The starting design is an 89-residue helical minibinder, modelled against a HAD family hydrolase from Mycobacteriales. None of these binders has been made or tested, so every structure and outcome is a prediction.

Target sequence: MTADALFATDLDRTMIFSRNGFGGADAVEKLCVEYYAGEPLSYMITTAVARLAELAAAAPVIPTTTRTIEQFQRIDLPGAPWPYAITSNGGNILVDGVPDRIWRTEIDEKVRASGATLIEVGAEWRSRIDDSWVTKYREADGLFCYLVVRPEAVPDGFLAEWDAWCRARGWSASQQGRKIYTMPDAVCKSLAVAEVRRRLVDSGQLAESAGLFTAGDGALDAPMLVAADEAIRPRHGELEDLAFTAPNLTVTETAGILAGVEILEWFHAALERSALAVDPV

Starting binder: MLSFNNILALDEAFSQWISSNGKMSKEEVLEIYERYAKNPDKELLELLEKVFDKIEKMDEKERKKLIEKIPKEQQESPEALIKFFKEFV

Here is the predicted structure of the unmutated complex.
């Protein structure tokens, strides 16, 4: 069966939410989809659980996350098993749960060719931080790094100055809440989504004319949102703080976990429109 | 006083060990620590050797419990993991 629509979606603060993302929906029935260190960490509203599973059964859906492979695999995400998932902000493509070595090799080569190494970036970063505002430093799958910070204590101008240093060296920086990401240009969600699309078209699973529909809340999602035929973002997160707009971009009416429900209904509506366009009755 | 850089390097090294479900070797963990600690602390290196000596003697059940405990210590404070390891060995 050849599909006429492809969906790619961010996870954190788009499909799955911590307690901080519940907003005014504390009483709505939820499913815990992730535990860490024995504690519940991430949730979905139960109607969203059903709607994601239904979407995944009806069309190709690509979870597309900054999470490492291990962090992604920790989620019991409705709609599994995933023929394709994108982790590490596009640095890895998982094919039936297995990291694709060919793609990873291409990414490693592009990063090496385009600028500073992860080790060089990490060394400079560590010279600029201290314990008054930084609580953790993390590397993600040997590809990029991030800080966990106290957002209220981040020095004024740090992000802009760090981003400028990075951009001179083939990297960039952005902040999503408590995390400040430092990302090589070659590691990008939109590039990985395009590769998965190409593979699906080449295999006959997706029509060459199929629409691409995407969702996400952060600056690292922006290329994937802009590249889509139609995209949606929640009324929260980094892109909301930036008042980010684009001609193809819808912003949800709701924020927090309720926006996840709204995004899934939007995806279902896009699926229905795609079916009507191909085989109108 | 243990430097902030050494604390972060050790914390990251064990985050990677946890992500591997404890399958990373001692040598790999030490390489991460030494790579990111600007001036690796000799006492911490000795502590890590002892930690891995004990880990190597653990069965699967004990190792799984340790893997569950380490993230909890990391969430307490940057220094809590080091204190835990000093008591662990």
């Amino acid at each position: 069966m050849t599909a006429d629509a492809l969906f790619a979606t961010d996870l954190d603060r788009t499909m799955i939410f911590s307690r901080n993302g519940f907003g005014g929906a504390d009483a709505v029935e939820k499913l815990c989809v992730e535990y860490y260190a024995g504690e519940p960490l991430s949730y979905m509203i139960t109607t969203a659980v059903a709607r994601l599973a239904e979407l995944a059964a009806a069309a190709p859906v690509i979870p597309t996350t900054t999470r490492t492979i291990e962090q992604f695999q920790r989620i019991d995400l409705p709609g599994a098993p995933w023929p394709y998932a994108i982790t590490s902000n596009g640095g890895n493509i998982l094919v039936d749960g297995v990291p694709d070595r060919i793609w990873r090799t291409e990414i490693d080569e592009k990063v090496r060719a385009s600028g500073a190494t992860l080790i060089e970036v990490g060394a400079e970063w560590r010279s600029r931080i201290d314990d008054s505002w930084v609580t953790k430093y993390r590397e993600a799958d040997g590809l990029f790094c991030y800080l966990v910070v106290r957002p209220e204590a981040v020095p004024d101008g740090f992000l802009a100055e760090w981003d400028a240093w990075c951009r001179a060296r083939g990297w960039s920086a952005s902040q999503q809440g408590r995390k400040i990401y430092t990302m090589p240009d070659a590691v990008c969600k939109s590039l990985a989504v395009a590769e998965v699309r190409r593979r699906l078209v080449d295999s006959g699973q997706l029509a060459e004319s199929a629409g691409l529909f995407t969702a996400g809340d952060g600056a690292l999602d922006a290329p994937m949102l802009v590249a889509a035929d139609e995209a949606i973002r929640p009324r929260h997160g980094e892109l909301e703080d930036l008042a980010f707009t684009a001609p193809n971009l819808t912003v949800t009416e709701t924020a927090g976990i309720l926006a996840g429900v709204e995004i899934l209904e939007w995806f279902h509506a896009a699926l229905e429109r795609s079916a009507l366009a191909v085989d109108p009755v | 006083m243990l430097s902030f850089n050494n604390i972060l390097a050790l914390d990251e090294a064990f985050s990677q060990w946890i992500s591997s479900n404890g399958k990373m070797s001692k040598e790999e963990v030490l390489e991460i620590y030494e790579r990111y600690a600007k001036n690796p602390d000799k006492e911490l290196l000795e502590l890590l050797e002892k930690v891995f000596d004990k880990i190597e003697k653990m069965d699967e059940k004990e190792r799984k419990k340790l893997i569950e405990k380490i993230p909890k210590e990391q969430q307490e404070s940057p220094e809590a993991l080091i204190k835990f390891f000093k008591e662990f060995v």

The binder's first helix lies along a target strand, with binder Leu8 against target Lys136, and binder Asp11 and Glu12 forming salt bridges to target Arg138. In the second helix, binder Tyr36 meets target Arg126 and Glu139. In the fourth, binder Pro71 rests on the target's own Tyr36.

## Positions 38, 48, 71 and 74

Would leucine in place of Lys38, isoleucine in place of Leu48, tyrosine in place of Pro71 and glutamate in place of Gln74 loosen the binder's grip?

Prediction: No, its modelled grip tightens, and all four edits carry forward. Binder Tyr71 reaches target Ala37 as well as Tyr36, binder Glu74 pairs with target Arg138, and binder Leu38 meets target Arg126. Binder position 48 stays off the interface. No single edit can be credited.

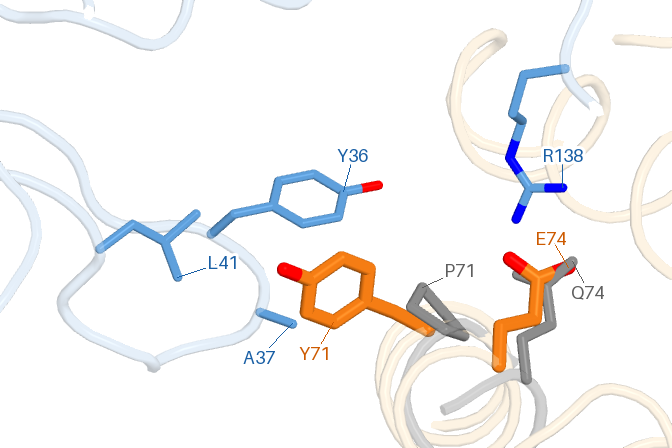
Tyrosine in place of Pro71 and glutamate in place of Gln74 near target Tyr36 and Arg138, with old side chains gray, new ones orange and target residues blue. In every panel, a dashed line is a polar contact in that particular model; the discussion ignores those that don't recur across predictions.

## Positions 8, 18, 35 and 74

Is the binder likely stickier with aspartate in place of both Leu8 and Glu74, valine in place of Ile18 and asparagine in place of Arg35?

Prediction: No, it is expected to be far less sticky. The mutant cannot be placed reliably. Disturbing the salt bridges from binder Arg35 and Glu74 to target Glu139 and Arg138 may contribute.

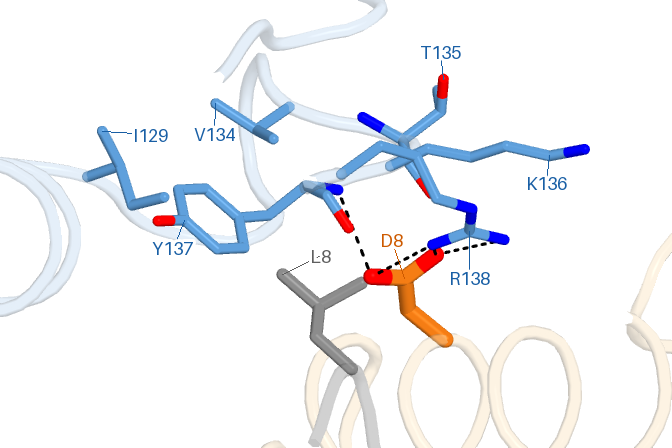
Aspartate in place of Leu8, near target Lys136 and Tyr137.

## Positions 8, 18, 68 and 78

Does a binder with tryptophan in place of both Leu8 and Glu68, valine in place of Ile18 and histidine in place of Pro78 at least match the best design so far?

Prediction: No, it falls far short, with no dependable pose. Bulky tryptophans might crowd target Lys136 and Ala37, which the old side chains touch.

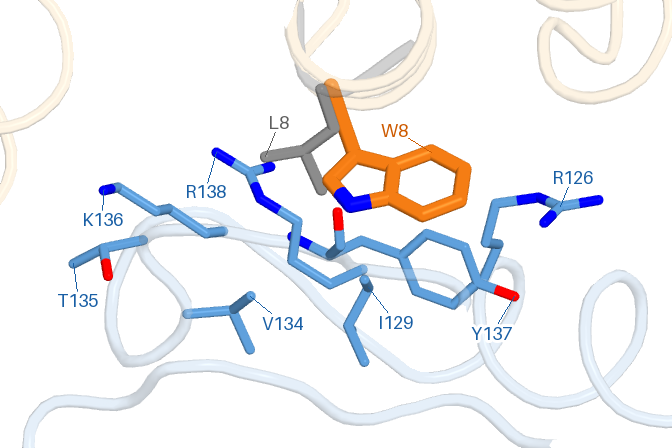
Tryptophan in place of Leu8, laid onto the earlier pose near target Lys136 and Tyr137.

## Positions 68 and 71

Would aspartate in place of Glu68 and leucine in place of Tyr71 cost the binder grip?

Prediction: Yes, its computed grip loosens greatly, and its placement becomes uncertain. Both old residues touch target Ala37, and smaller side chains may cover that loop less well.

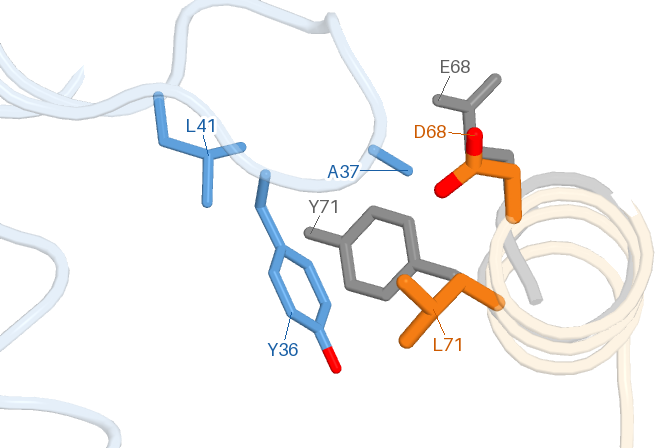
Leucine in place of Tyr71 and aspartate in place of Glu68, near target Tyr36 and Ala37.

## Positions 18 and 78

Are leucine in place of Ile18 and asparagine in place of Pro78 likely to make the binder stickier?

Prediction: No, it is predicted to be far less sticky, with no trustworthy pose. The old residues only graze target Tyr36 and Thr135, so contacts do not explain the drop.

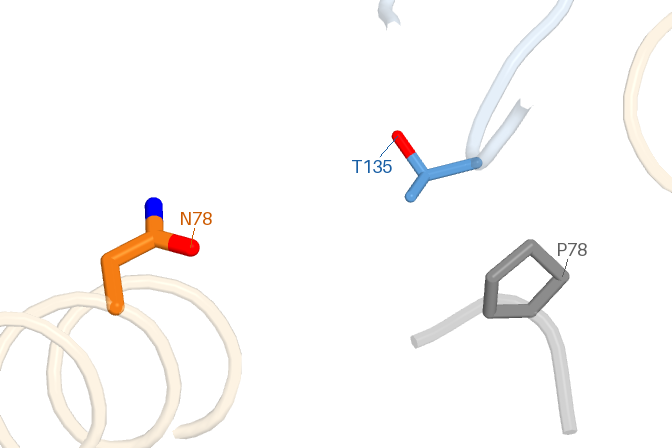
Asparagine in place of Pro78, laid onto the earlier pose near target Thr135.

## Position 5

With aspartate in place of Asn5, is the binder as good as the best design so far?

Prediction: Yes, it roughly matches, though the edit is not kept. Packing against target Arg126 disappears, perhaps offset by a new hydrogen bond from binder Ser19 to target Glu70.

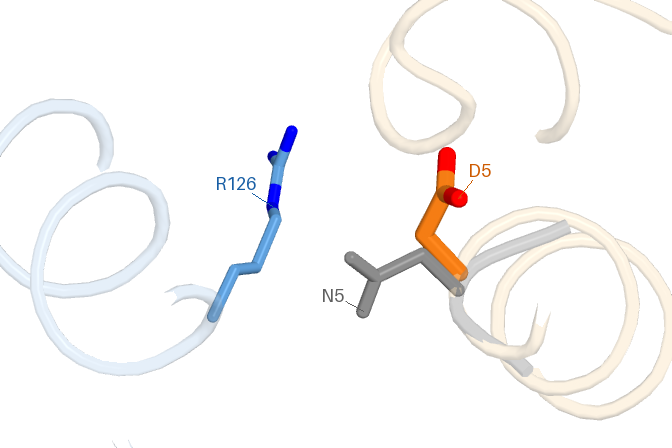
Aspartate in place of Asn5, near target Arg126.

## Position 36

Would methionine in place of the binder's Tyr36 loosen its grip?

Prediction: No, its modelled grip tightens greatly, and the edit carries forward. Methionine keeps the backbone hydrogen bond to target Arg126 and the packing against Tyr137, while giving up tyrosine's packing against Arg126 and its contacts with Glu139. A flexible nonpolar chain may fit here better than a rigid ring, even at the cost of a hydrogen bond.

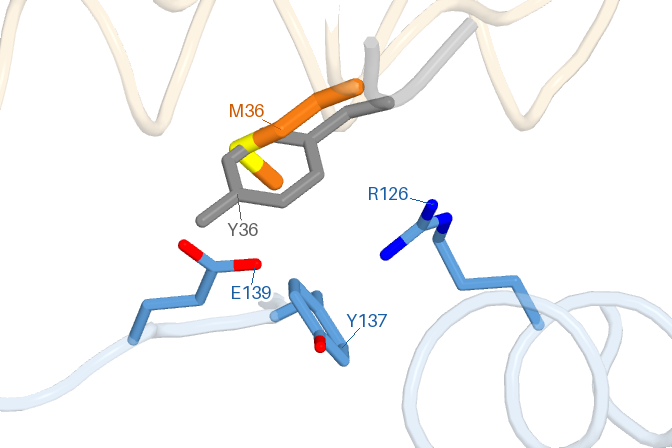
Methionine in place of binder Tyr36, near target Arg126, Tyr137 and Glu139.

## Positions 4, 67, 68 and 74

Is the binder likely stickier with tyrosine in place of Phe4, leucine in place of both Ile67 and Glu74, and aspartate in place of Glu68?

Prediction: No, it is expected to be far less sticky. Binder Tyr4 gains a hydrogen bond to the backbone of target Val134, but the fourth helix loses its salt bridge to target Arg138 and some contact with Ala37 and Gly38. Those losses plausibly outweigh the gain.

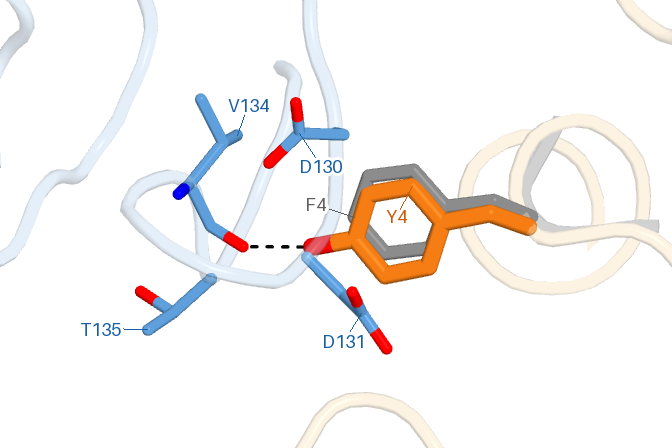
Tyrosine in place of Phe4, near target Asp130, Asp131 and Val134.

## Position 36 again

Does arginine in place of Met36 keep the binder level with the best design so far?

Prediction: No, it falls short. Arginine pairs with target Glu139 but leaves Tyr137 and sits near the positive Arg126. Binder Glu12 and Arg35 also lose their salt bridges, suggesting that the new charge competes with existing pairs.

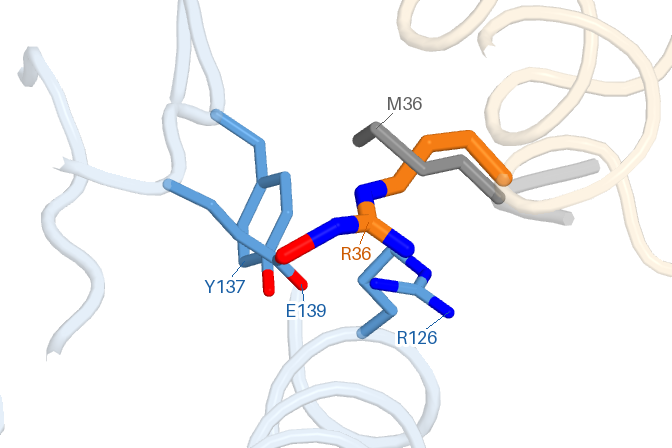
Arginine in place of Met36, near target Arg126, Tyr137 and Glu139.

## Position 12

Would the binder lose grip with aspartate in place of Glu12?

Prediction: No, its computed grip stays about the same, and the edit is not kept. The shorter acid still touches target Arg138 but loses that salt bridge and the hydrogen bond to target Glu139's backbone. Neither bond appears essential here.

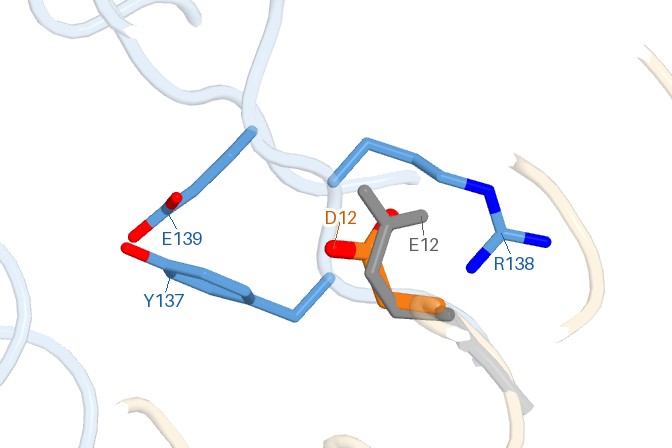
Aspartate in place of Glu12, near target Arg138 and Glu139.

## Positions 16, 36, 38 and 68

Should glutamate in place of both Gln16 and Leu38, phenylalanine in place of Met36 and lysine in place of Glu68 make the binder stickier?

Prediction: No, it is predicted to be less sticky, despite new salt bridges to target Arg126 and Glu39. Binder Phe36 trades target Tyr137 and the backbone bond to Arg126 for Glu139, while binder Glu16 approaches the negative target Glu70. Either change could hurt.

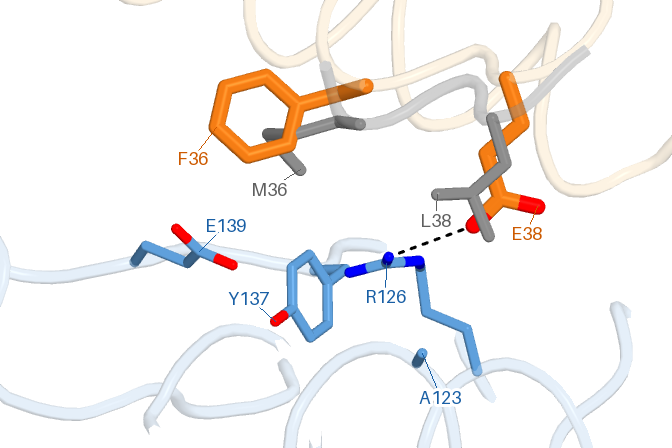
Phenylalanine in place of Met36 and glutamate in place of Leu38, near target Arg126 and Glu139.

## Positions 19 and 36

Does a binder with glutamate in place of Ser19 and isoleucine in place of Met36 measure up to the best design so far?

Prediction: Yes, it surpasses it, and both edits carry forward. Binder Glu19 reaches target Gln71 with a hydrogen bond, despite the like charge of nearby Glu70. Binder Ile36 keeps methionine's contacts and adds packing against target Arg126. Either edit, or both, may be responsible.

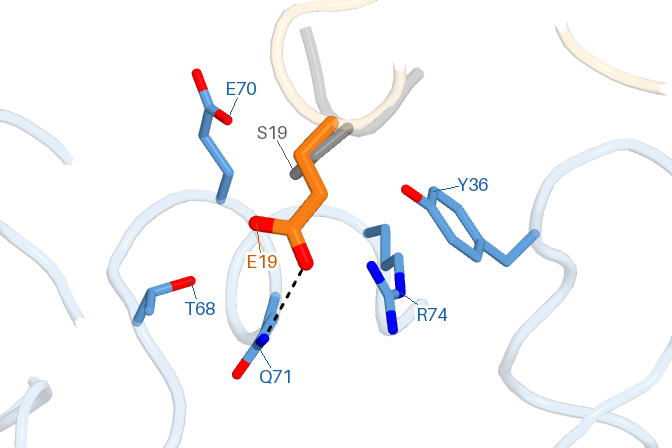
Glutamate in place of Ser19, near target Glu70 and Gln71.

## Positions 15, 20, 68 and 71

Would glutamate in place of Ser15, tyrosine in place of Ser20, asparagine in place of Glu68 and tryptophan in place of Tyr71 weaken the binder's grip?

Prediction: No, its modelled grip is about unchanged, and the mutant is set aside. Binder Trp71 extends to target Leu41. Binder Glu15 gains a salt bridge to target Arg138 as binder Glu74 loses its own, so gains and losses may cancel.

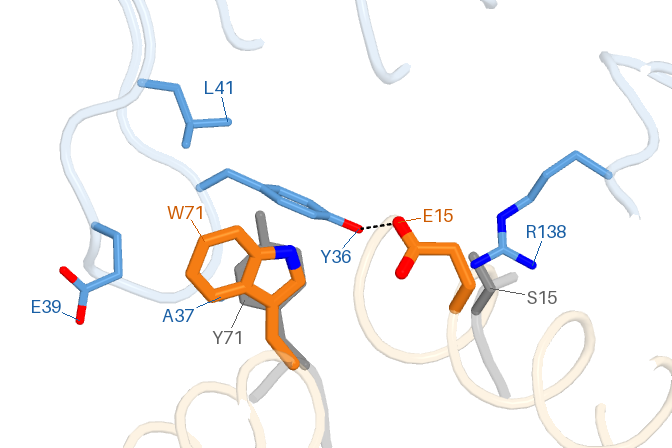
Tryptophan in place of Tyr71 and glutamate in place of Ser15, near target Tyr36, Leu41 and Arg138.

## Position 8

Is isoleucine in place of Leu8 likely to make the binder stickier?

Prediction: No, predicted binding is about the same, and leucine stays. Isoleucine keeps target Tyr137 and trades Lys136 for Arg126, suggesting that either nonpolar shape fits.

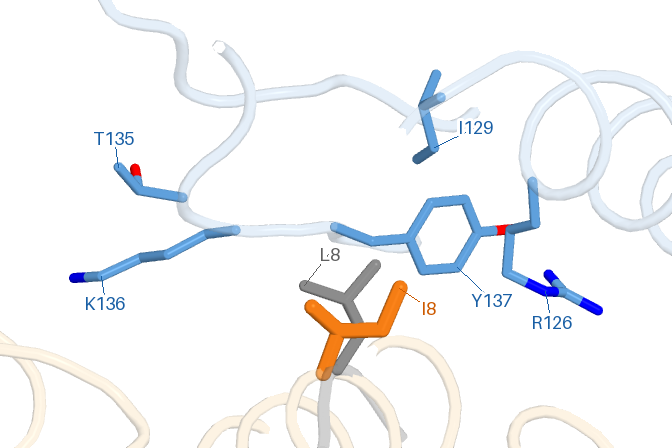
Isoleucine in place of Leu8, near target Arg126, Lys136 and Tyr137.

## Positions 19 and 36 again

With aspartate in place of Glu19 and tyrosine in place of Ile36, does the binder match the best design so far?

Prediction: No, it falls far short. Binder Asp19 leaves target Gln71 and pairs with Arg138, which loses its bridge to binder Asp11. Binder Tyr36 contacts target Glu139 and drops the backbone bond to Arg126. Tyrosine's earlier showing against methionine makes it a suspect, though this mutant cannot separate the edits.

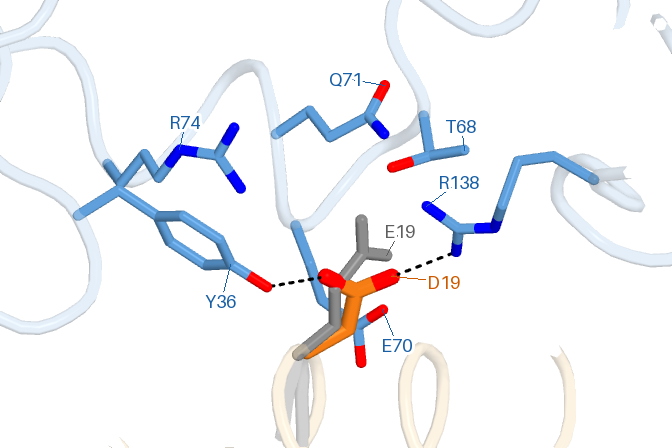
Aspartate in place of Glu19, near target Glu70, Gln71 and Arg138.

## What this target wants

The best design overall carries Glu19, Ile36, Leu38, Ile48, Tyr71 and Glu74. It has a confidently modelled interface and is predicted to be far better than the start.

Its sequence: MLSFNNILALDEAFSQWIESNGKMSKEEVLEIYERIALNPDKELLELIEKVFDKIEKMDEKERKKLIEKIYKEEQESPEALIKFFKEFV

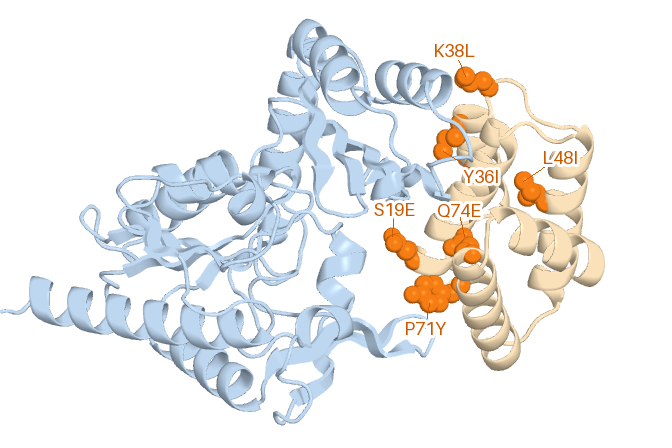
The final complex, with the target pale blue, the binder pale orange and side chains that differ from the start as orange spheres.

Most clearly, the predictions favor a nonpolar, nonaromatic side chain at binder position 36, resting on target Tyr137 with a backbone bond to Arg126. Tyrosine and arginine each fare worse there than methionine, as does a combined mutant containing phenylalanine.

On the binder's first helix, the favored design sets Phe4 against target Val134, and leucine at position 8 against target Tyr137, where isoleucine serves about equally. Binder Asp11, Glu12 and Glu74 surround target Arg138 with negative charge, though position 12 tolerates a shorter acid. Combined edits also point, less firmly, to glutamate at binder position 19 reaching target Gln71, and an aromatic ring at binder position 71 covering target Tyr36 and Ala37.

Combined mutants likewise caution against charge or great bulk at binder position 8, and against replacing binder Ile18, Glu74 or Pro78. Extra salt bridges are no guarantee: several mutants gain them and still lose predicted binding.